# Changing a minibinder against a Cyanidiaceae prolyl isomerase

The starting design was a helical minibinder of 83 residues, modelled against a peptidyl-prolyl cis-trans isomerase from Cyanidiaceae. All structures and binding effects described here came from calculation, not experiment.

Target sequence: MGKKSTQSNGKSSANAGAKSGDSKLKTANFVKARHILCSKQSTILEVHKELVERTESQHPAPAAVFAELAAKFSECPSGKRGGDLGWFDRQKMEPKFRDVAFSTTPGSFSEPFKGAYGWRIVLVEGRRS

Starting binder sequence: QDLFRQLIEEVEKQPFGKAMRERLLRLIELIRRRYPEYAEELSKMSPEDVIDQIADYMAILGADASDSELADFLKDLFGSLAQ

Predicted complex (target, then binder):
């Protein structure tokens, strides 16, 4: 039950998913993120393996580990800054990057995904409307 | 004149993937042909700084940006640099 019905009236036993009573908190127009960009899939897969091993399932994932790997492997100049892209507008993003960033839980990094400039992993650090 | 050569050399020097490199080179040519008024502002920056800022922005926008979307990006970039 991904929706732990924390407040349920128990009115008939409907198994419908949780109603989104607070969905405006999940809607966001801006995301703060870091990324690692690699042209080769083999490279981004190795980075992902190191991320999984070195973050040890911590939540939030340690940004320092992500930043170190960005500095070593990212082909984007932001790698010199730990992959930090700062805050950016949902409407100004490549569609694949946008879809992944806004579906990634803050404090977590994504699976590798391919976009127009190569393979990425994104670490989402915040969301706001 | 030497500005655009320096920018092209910087793109080729940095470890960009093929798609980003091609897009950056296209943008440099667009500026040369259609937006020469930005050349003076670009010459006030090092080629490395120019390419770093442009590439960061392009990594967010995606490769499918039209020429007019790139022009809007240049206005935003140089508007913030002109302060």
């Amino acid at each position: 039950m991904g929706k732990k019905s924390t407040q349920s009236n128990g009115k008939s036993s409907a198994n419908a998913g949780a109603k989104s009573g607070d969905s405006k908190l999940k809607t966001a127009n801006f995301v703060k993120a870091r990324h690692i960009l690699c042209s080769k899939q083999s490279t981004i897969l190795e980075v992902h393996k190191e991320l999984v091993e070195r973050t040890e399932s911590q939540h939030p994932a340690p940004a320092a580990v992500f930043a170190e790997l960005a500095a070593k492997f990212s082909e984007c100049p932001s790698g010199k800054r730990g992959g930090d892209l700062g805050w950016f507008d949902r409407q100004k993003m490549e569609p694949k990057f946008r879809d992944v960033a806004f579906s990634t839980t803050p404090g977590s990094f994504s699976e590798p995904f391919k976009g127009a400039y190569g393979w990425r992993i994104v670490l989402v650090e915040g969301r706001r409307s | 004149q030497d500005l655009f050569r320096q920018l092209i050399e910087e793109v080729e020097k940095q470890p960009f993937g093929k798609a980003m490199r091609e897009r950056l080179l296209r943008l440099i040519e667009l500026i040369r042909r259609r937006y020469p008024e930005y050349a003076e502002e670009l010459s006030k920056m090092s080629p490395e700084d120019v390419i770093d800022q442009i590439a960061d922005y392009m990594a967010i926008l995606g490769a499918d940006a039209s020429d007019s979307e790139l022009a809007d990006f240049l206005k935003d970039l140089f508007g913030s640099l002109a302060q």

The binder's helix 4 formed the middle of the interface. Its E48 and D52 made salt bridges with target K80, while its D56 paired with target R81 and hydrogen-bonded to the backbone of target S78. The backbone of binder A59 hydrogen-bonded to target R120. Binder I60 rested against target F88, M93 and F97 and shared a backbone hydrogen bond with target E94.

Around this helix, binder A19, M20, R23 and A63 gathered on Y117 in a target loop, and binder F16 joined D52 and A55 against target P77. Target K92 met binder L61 and D76.

Each step was made on the best design so far, called the current lead, and compared with it. All changes were to the binder.

## Step 1: A59→M

A59, in helix 4, met the target only through its backbone hydrogen bond to R120. With methionine there, predicted binding was about the same. The longer side chain reached target H35, L37, Y117 and R120, and the hydrogen bond survived. The cost of fitting it in may have offset the added packing. Alanine stayed.

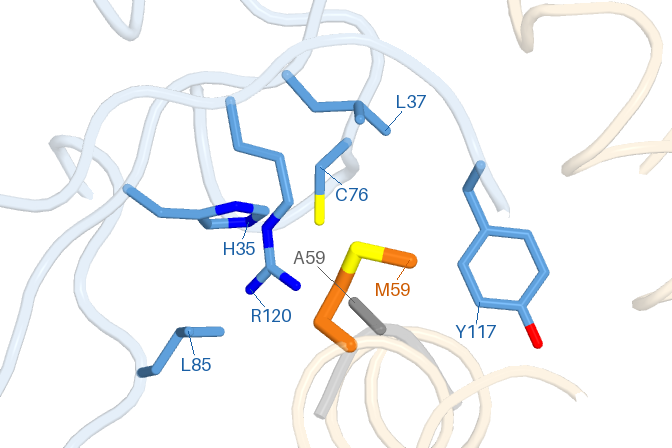
Binder A59→M near target H35, L37, Y117 and R120, with the old side chain gray, the new one orange and target residues blue. These views use one predicted model apiece and draw its polar contacts as dashes; the description keeps to bonds found in a majority of the models.

## Step 2: I60→F

I60, next along the helix, lay against the hydrophobic patch of target F88, M93 and F97. Phenylalanine brought a large predicted loss, and the binder could no longer be placed reliably on the target. Although also hydrophobic, the rigid ring was probably too bulky for this spot. The change was dropped.

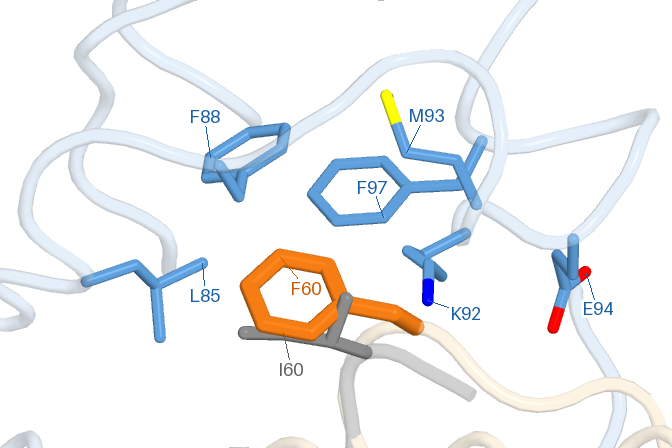
Binder I60→F beside target L85, F88, M93 and F97.

## Step 3: E69→T

E69, in helix 5, had no lasting contact with the target. Threonine was favored by the calculation, and this design became the current lead. T69 made no lasting contact either, and binder A63 lost its packing against target Y117, so the contacts do not explain the gain.

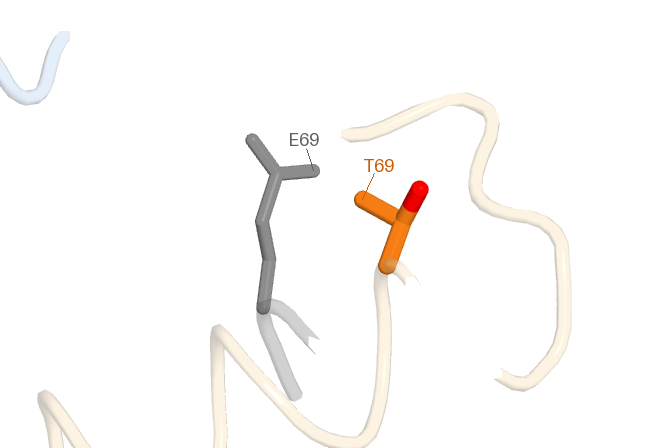
Binder E69→T, with no target residue near enough to draw.

## Step 4: I60→V

In the current lead, I60 touched target L85, F88 and M93. Predicted binding was weaker with valine. V60 kept target F88, M93 and the backbone bond to E94 but no longer reached L85. Valine is branched like isoleucine and one carbon smaller, so it probably filled the patch less well in this design. Isoleucine was retained.

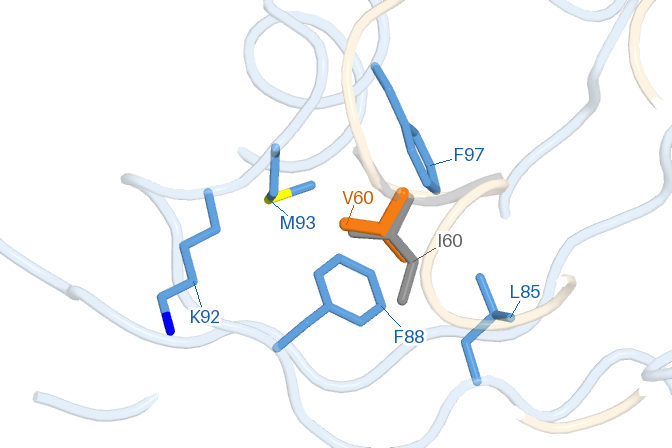
Binder I60→V with target L85, F88, M93 and F97.

## Step 5: A59→M

A59, still bonded through its backbone to target R120, was again replaced by methionine, now alongside binder T69. The change was computed to be strongly unfavorable and was discarded. No dependable bound arrangement emerged, leaving no contacts to interpret. The contrast with step 1 suggests that tolerance for bulk here depended on the rest of the binder.

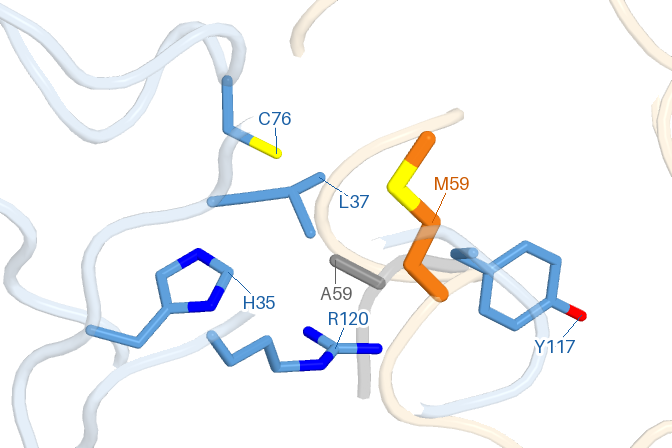
Binder A59→M among target H35, L37, C76, Y117 and R120.

## Step 6: E22→N/M58→I/L61→A/A63→P

E22, in helix 2, had no steady partner. In helix 4, M58 lay against target Y117, while L61 touched target K92 and shared a backbone hydrogen bond with E94. A63, in the following binder loop, only grazed target Y117. Together the changes gave a predicted gain, and all four entered the current lead.

N22 stayed out of contact, I58 kept target Y117, and A61 merely brushed target K92, M93 and E94. P63 settled against target A116 and Y117. Elsewhere, binder M20 gained target L37, while binder G17, D52 and D56 lost contacts with target E75, P77 and S78, respectively. Proline may have stiffened the loop while offering its ring to the tyrosine, but no single change can be credited.

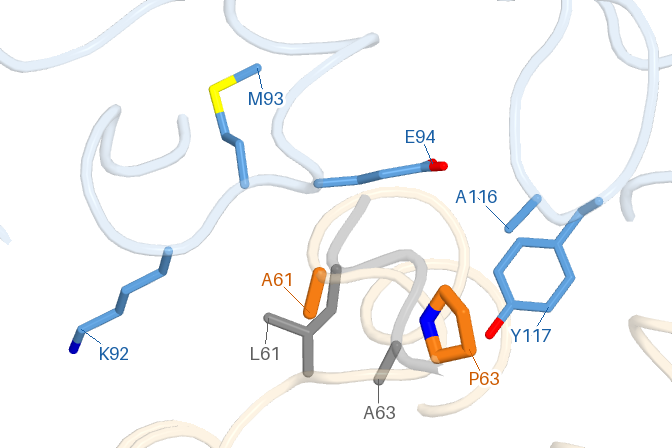
Binder L61→A/A63→P near target K92, M93, E94, A116 and Y117.

## Step 7: I60→V

I60 still contacted target L85, F88 and M93 when valine was tried on the new lead. Predicted binding hardly moved. V60 held all those partners, kept the bond to target E94 and also reached F97. Unlike in step 4, it retained target L85, perhaps because the neighboring changes let the helix sit differently. The lead kept isoleucine.

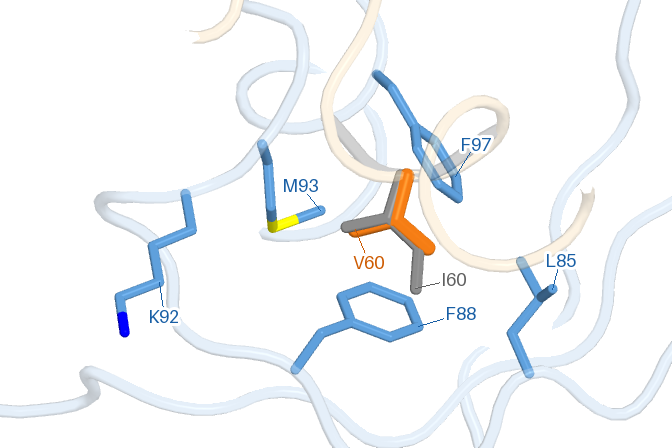
Binder I60→V alongside target L85, F88, M93 and F97.

## Step 8: T69→F

By now T69, in helix 5, rested against target K92. The calculation disfavored phenylalanine, so threonine remained. F69 found no stable contact, although binder D52 regained target P77. A small side chain may fit beside the lysine more easily than an aromatic ring does.

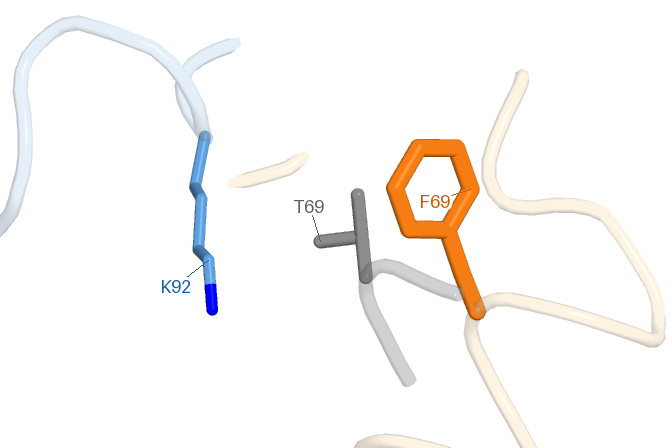
Binder T69→F next to target K92.

## Step 9: D52→E

D52, in helix 4, formed salt bridges with K80 and R81 on a target helix. Lengthening it to glutamate was computed to be roughly neutral. E52 kept target R81 and touched P77 but gave up K80, plausibly an even trade of charge pairing for packing. The lead was unchanged.

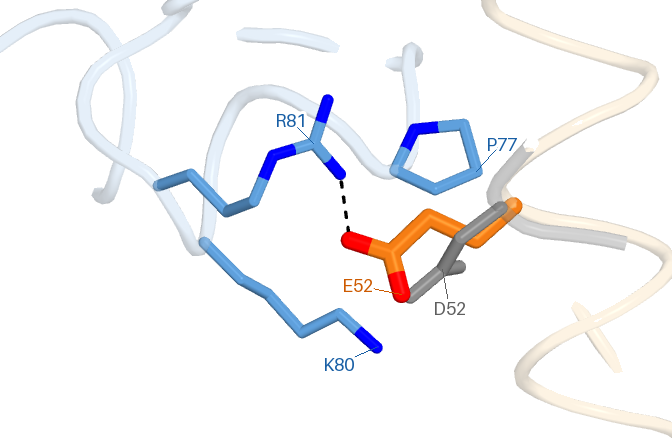
Binder D52→E with target P77, K80 and R81.

## Step 10: A61→E

A61, at the end of helix 4, made only glancing contact with target K92, M93 and E94. Glutamate produced a predicted loss and was not kept. Its contacts were just as faint, with no salt bridge to target K92. They do not settle the cause, though an acid close to target E94 may have been repelled.

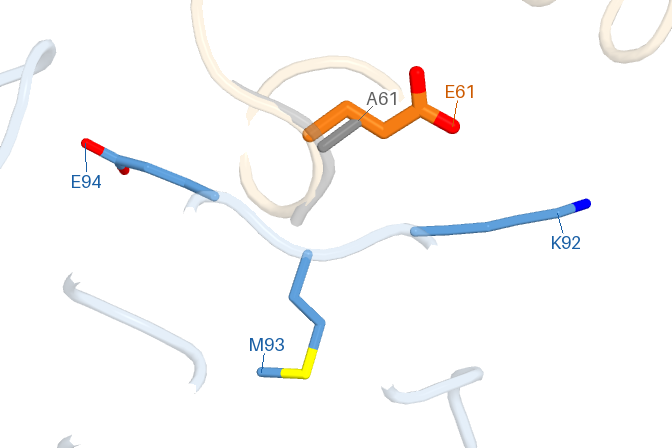
Binder A61→E beside target K92, M93 and E94.

## Step 11: F16→M

F16, in the loop before helix 2, leaned on target P77. Methionine left predicted binding essentially level. It covered the same proline, and new contacts appeared from binder Q14, G17 and M20 to target K80, E75 and C76, respectively. Either hydrophobic side chain seemed adequate, and the extra contacts brought no clear benefit. F16 stayed.

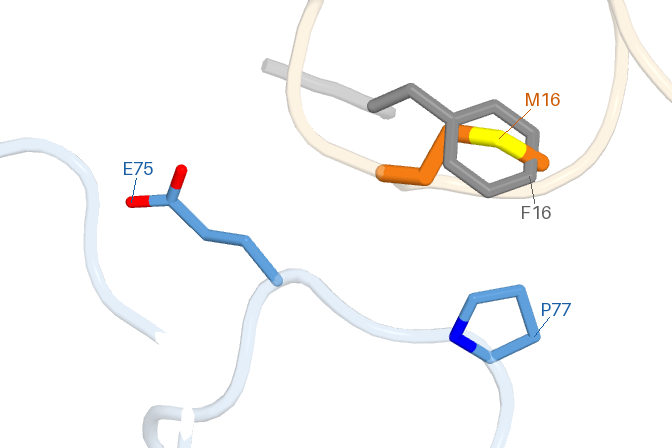
Binder F16→M near target E75 and P77.

## Step 12: A59→L/I60→N/T69→Y/D72→E

In helix 4, A59 bonded to target R120 and I60 lay on target L85, F88 and M93. In helix 5, T69 and D72 both touched target K92, with D72 also forming a salt bridge. Predicted binding was far weaker with this set, and none of it was carried forward.

The binder shifted on the target. L59 lost the bond to target R120, and N60 touched target F88 and F97 but left L85 and M93. Y69 and E72 still engaged target K92, while binder A19, M20 and D56 lost packing contacts. Crowding at position 59 and a polar amide in a hydrophobic patch are both plausible causes, but their effects cannot be separated.

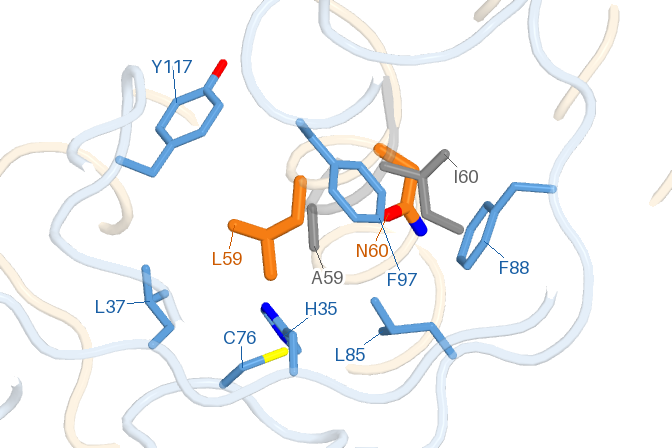
Binder A59→L/I60→N among target H35, L37, C76, L85, F88, F97 and Y117.

## Step 13: E48→D

E48, in helix 4, made a salt bridge with target K80. Aspartate was computed to be unfavorable. D48 had no regular partner, and binder M20 came away from target L37. Since the charge was the same, the shorter side chain probably could not reach the lysine. Glutamate was retained.

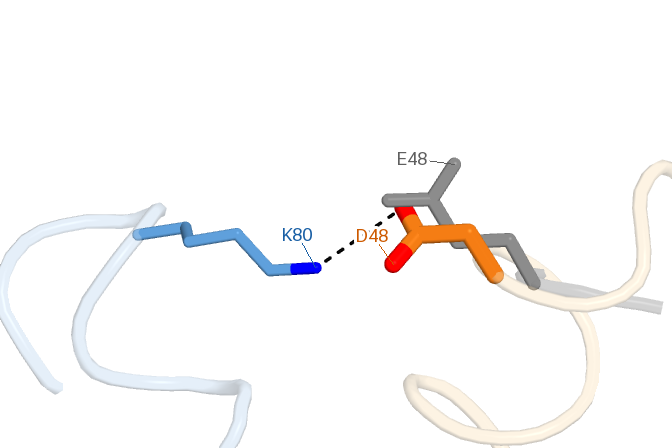
Binder E48→D with target K80.

## Step 14: P15→S

P15, in the loop before helix 2, just skimmed target E75. The calculation showed no real preference between proline and serine. S15 made no persistent contact, which suggests that the faint touch had contributed little. The lead kept proline.

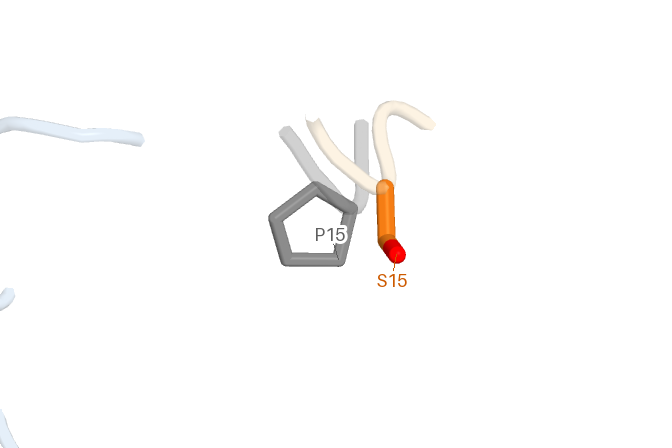
Binder P15→S, with no target residue close enough to show.

## Step 15: A59→D

A59, with its backbone bond to target R120, was exchanged for aspartate. A large predicted loss followed, and alanine stayed. D59 kept the bond and touched target C76. Binder M20 lost target L37, while binder D76 gained a salt bridge to target K92. The new acid formed no salt bridge with target R120, so a likely cost was confining a larger, charged group without a partner.

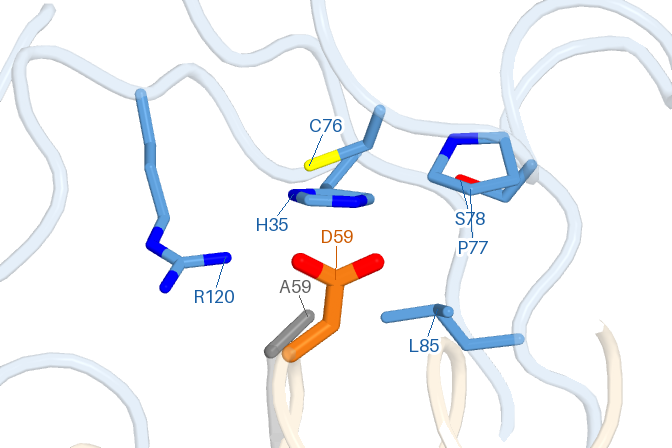
Binder A59→D near target H35, C76, P77, L85 and R120.

## Step 16: L24→V

L24, in helix 2, made no sustained contact with the target. Predicted binding was stronger with valine, and the design became the current lead. V24 was also out of contact, but binder P15 now sat against target E75. A smaller side chain may have adjusted the binder's own packing and moved the nearby loop, though the evidence is indirect.

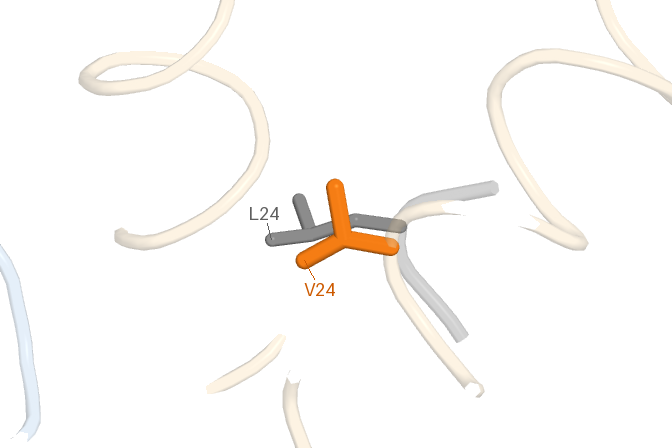
Binder L24→V, with no target residue within drawing range.

## Step 17: Q53→R

Q53 lay in helix 4 without a steady partner on the target. Arginine gave neither a predicted gain nor a loss. It found no partner either, although binder D72 added packing against target K92. The position probably faced solvent, where either polar side chain would be comfortable. The change was not adopted.

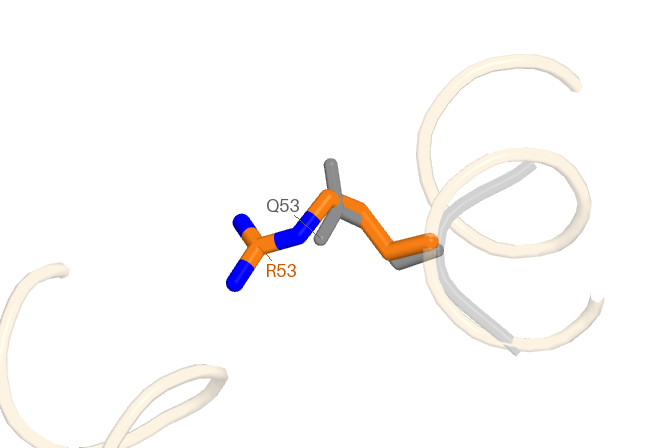
Binder Q53→R, with no target residue near enough to appear.

## Step 18: A59→M

A59 still bonded to target R120 when methionine was tried on the lead carrying V24. The calculation strongly disfavored it, and the lead kept alanine. M59 retained the bond and touched target L37, C76 and P77, and binder D52 and D56 gained contacts with target P77 and S78. However, binder A19 and R23 left target Y117, and binder P15 left target E75. Making room for methionine seems to have cost helix 2 part of its footing.

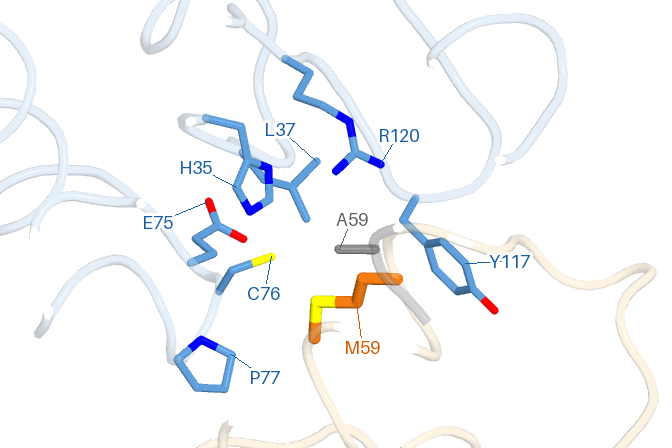
Binder A59→M among target L37, C76, P77, Y117 and R120.

## Step 19: G17→R

G17, in the loop before helix 2, lightly brushed target S39 and E75. With arginine, predicted binding was much weaker, and the change was discarded. R17 touched those residues no more firmly, while binder P15 lost target E75 and binder A19 lost target Y117. Glycine fits tight spaces and allows unusual backbone angles, so replacing it may have distorted the loop.

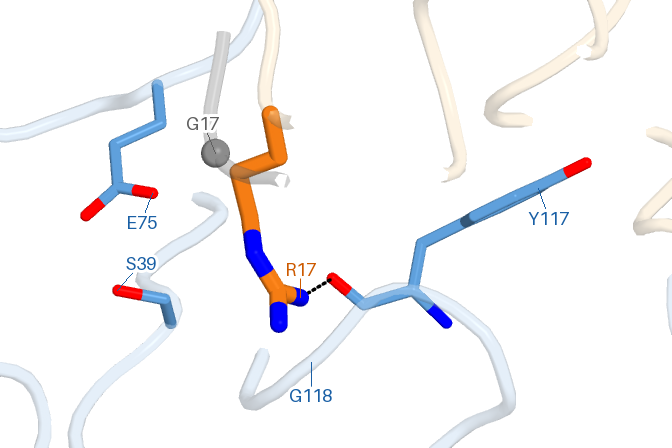
Binder G17→R near target S39, E75, Y117 and G118.

## The final design and what the target wants

The best design came from step 16. It carried E22→N/L24→V/M58→I/L61→A/A63→P/E69→T, and its predicted binding was far stronger than the starting design's, with a confidently modelled interface.

Final binder sequence: QDLFRQLIEEVEKQPFGKAMRNRVLRLIELIRRRYPEYAEELSKMSPEDVIDQIADYIAIAGPDASDSTLADFLKDLFGSLAQ

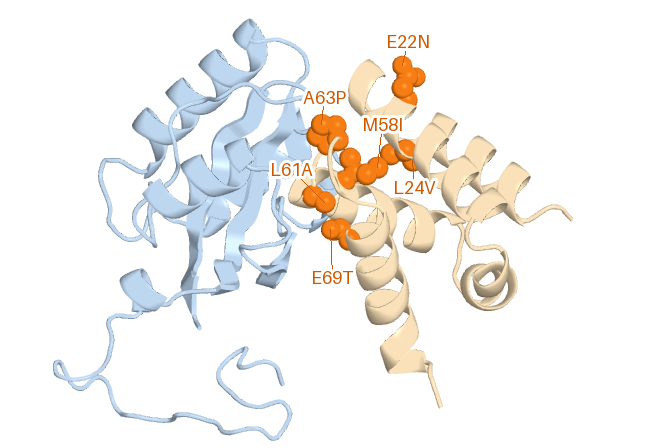
The whole final complex, with the target pale blue, the binder pale orange and the side chains that differ from the start as orange spheres.

The predictions favor a binder that holds helix 4 close enough for positions 59 and 60 to hydrogen-bond through their backbone to target R120 and E94. Position 59 is best kept small: aspartate was strongly disfavored, and methionine was neutral once and strongly disfavored twice. Position 60 suits a branched aliphatic side chain against target L85, F88 and M93. Isoleucine was the dependable choice, valine matched it in only one setting, and phenylalanine gave a large predicted loss.

Around that center, the predictions favor acids at binder positions 52 and 56 facing target K80 and R81, and at 72 facing target K92. Glutamate was preferred to aspartate at 48, although its salt bridge was not a steady feature of the final model. Threonine did better than glutamate or phenylalanine at 69. The favored design surrounded target Y117 with binder A19, M20, R23, I58 and P63, and covered target P77 with binder A55 and a hydrophobic residue at 16.

The calculations argue against arginine in place of binder G17 and against glutamate at 61. They also favor valine at 24, away from direct contact, so positions behind the interface deserve attention. Extra contacts alone were a poor guide to predicted binding, especially when they came at the expense of packing around target Y117.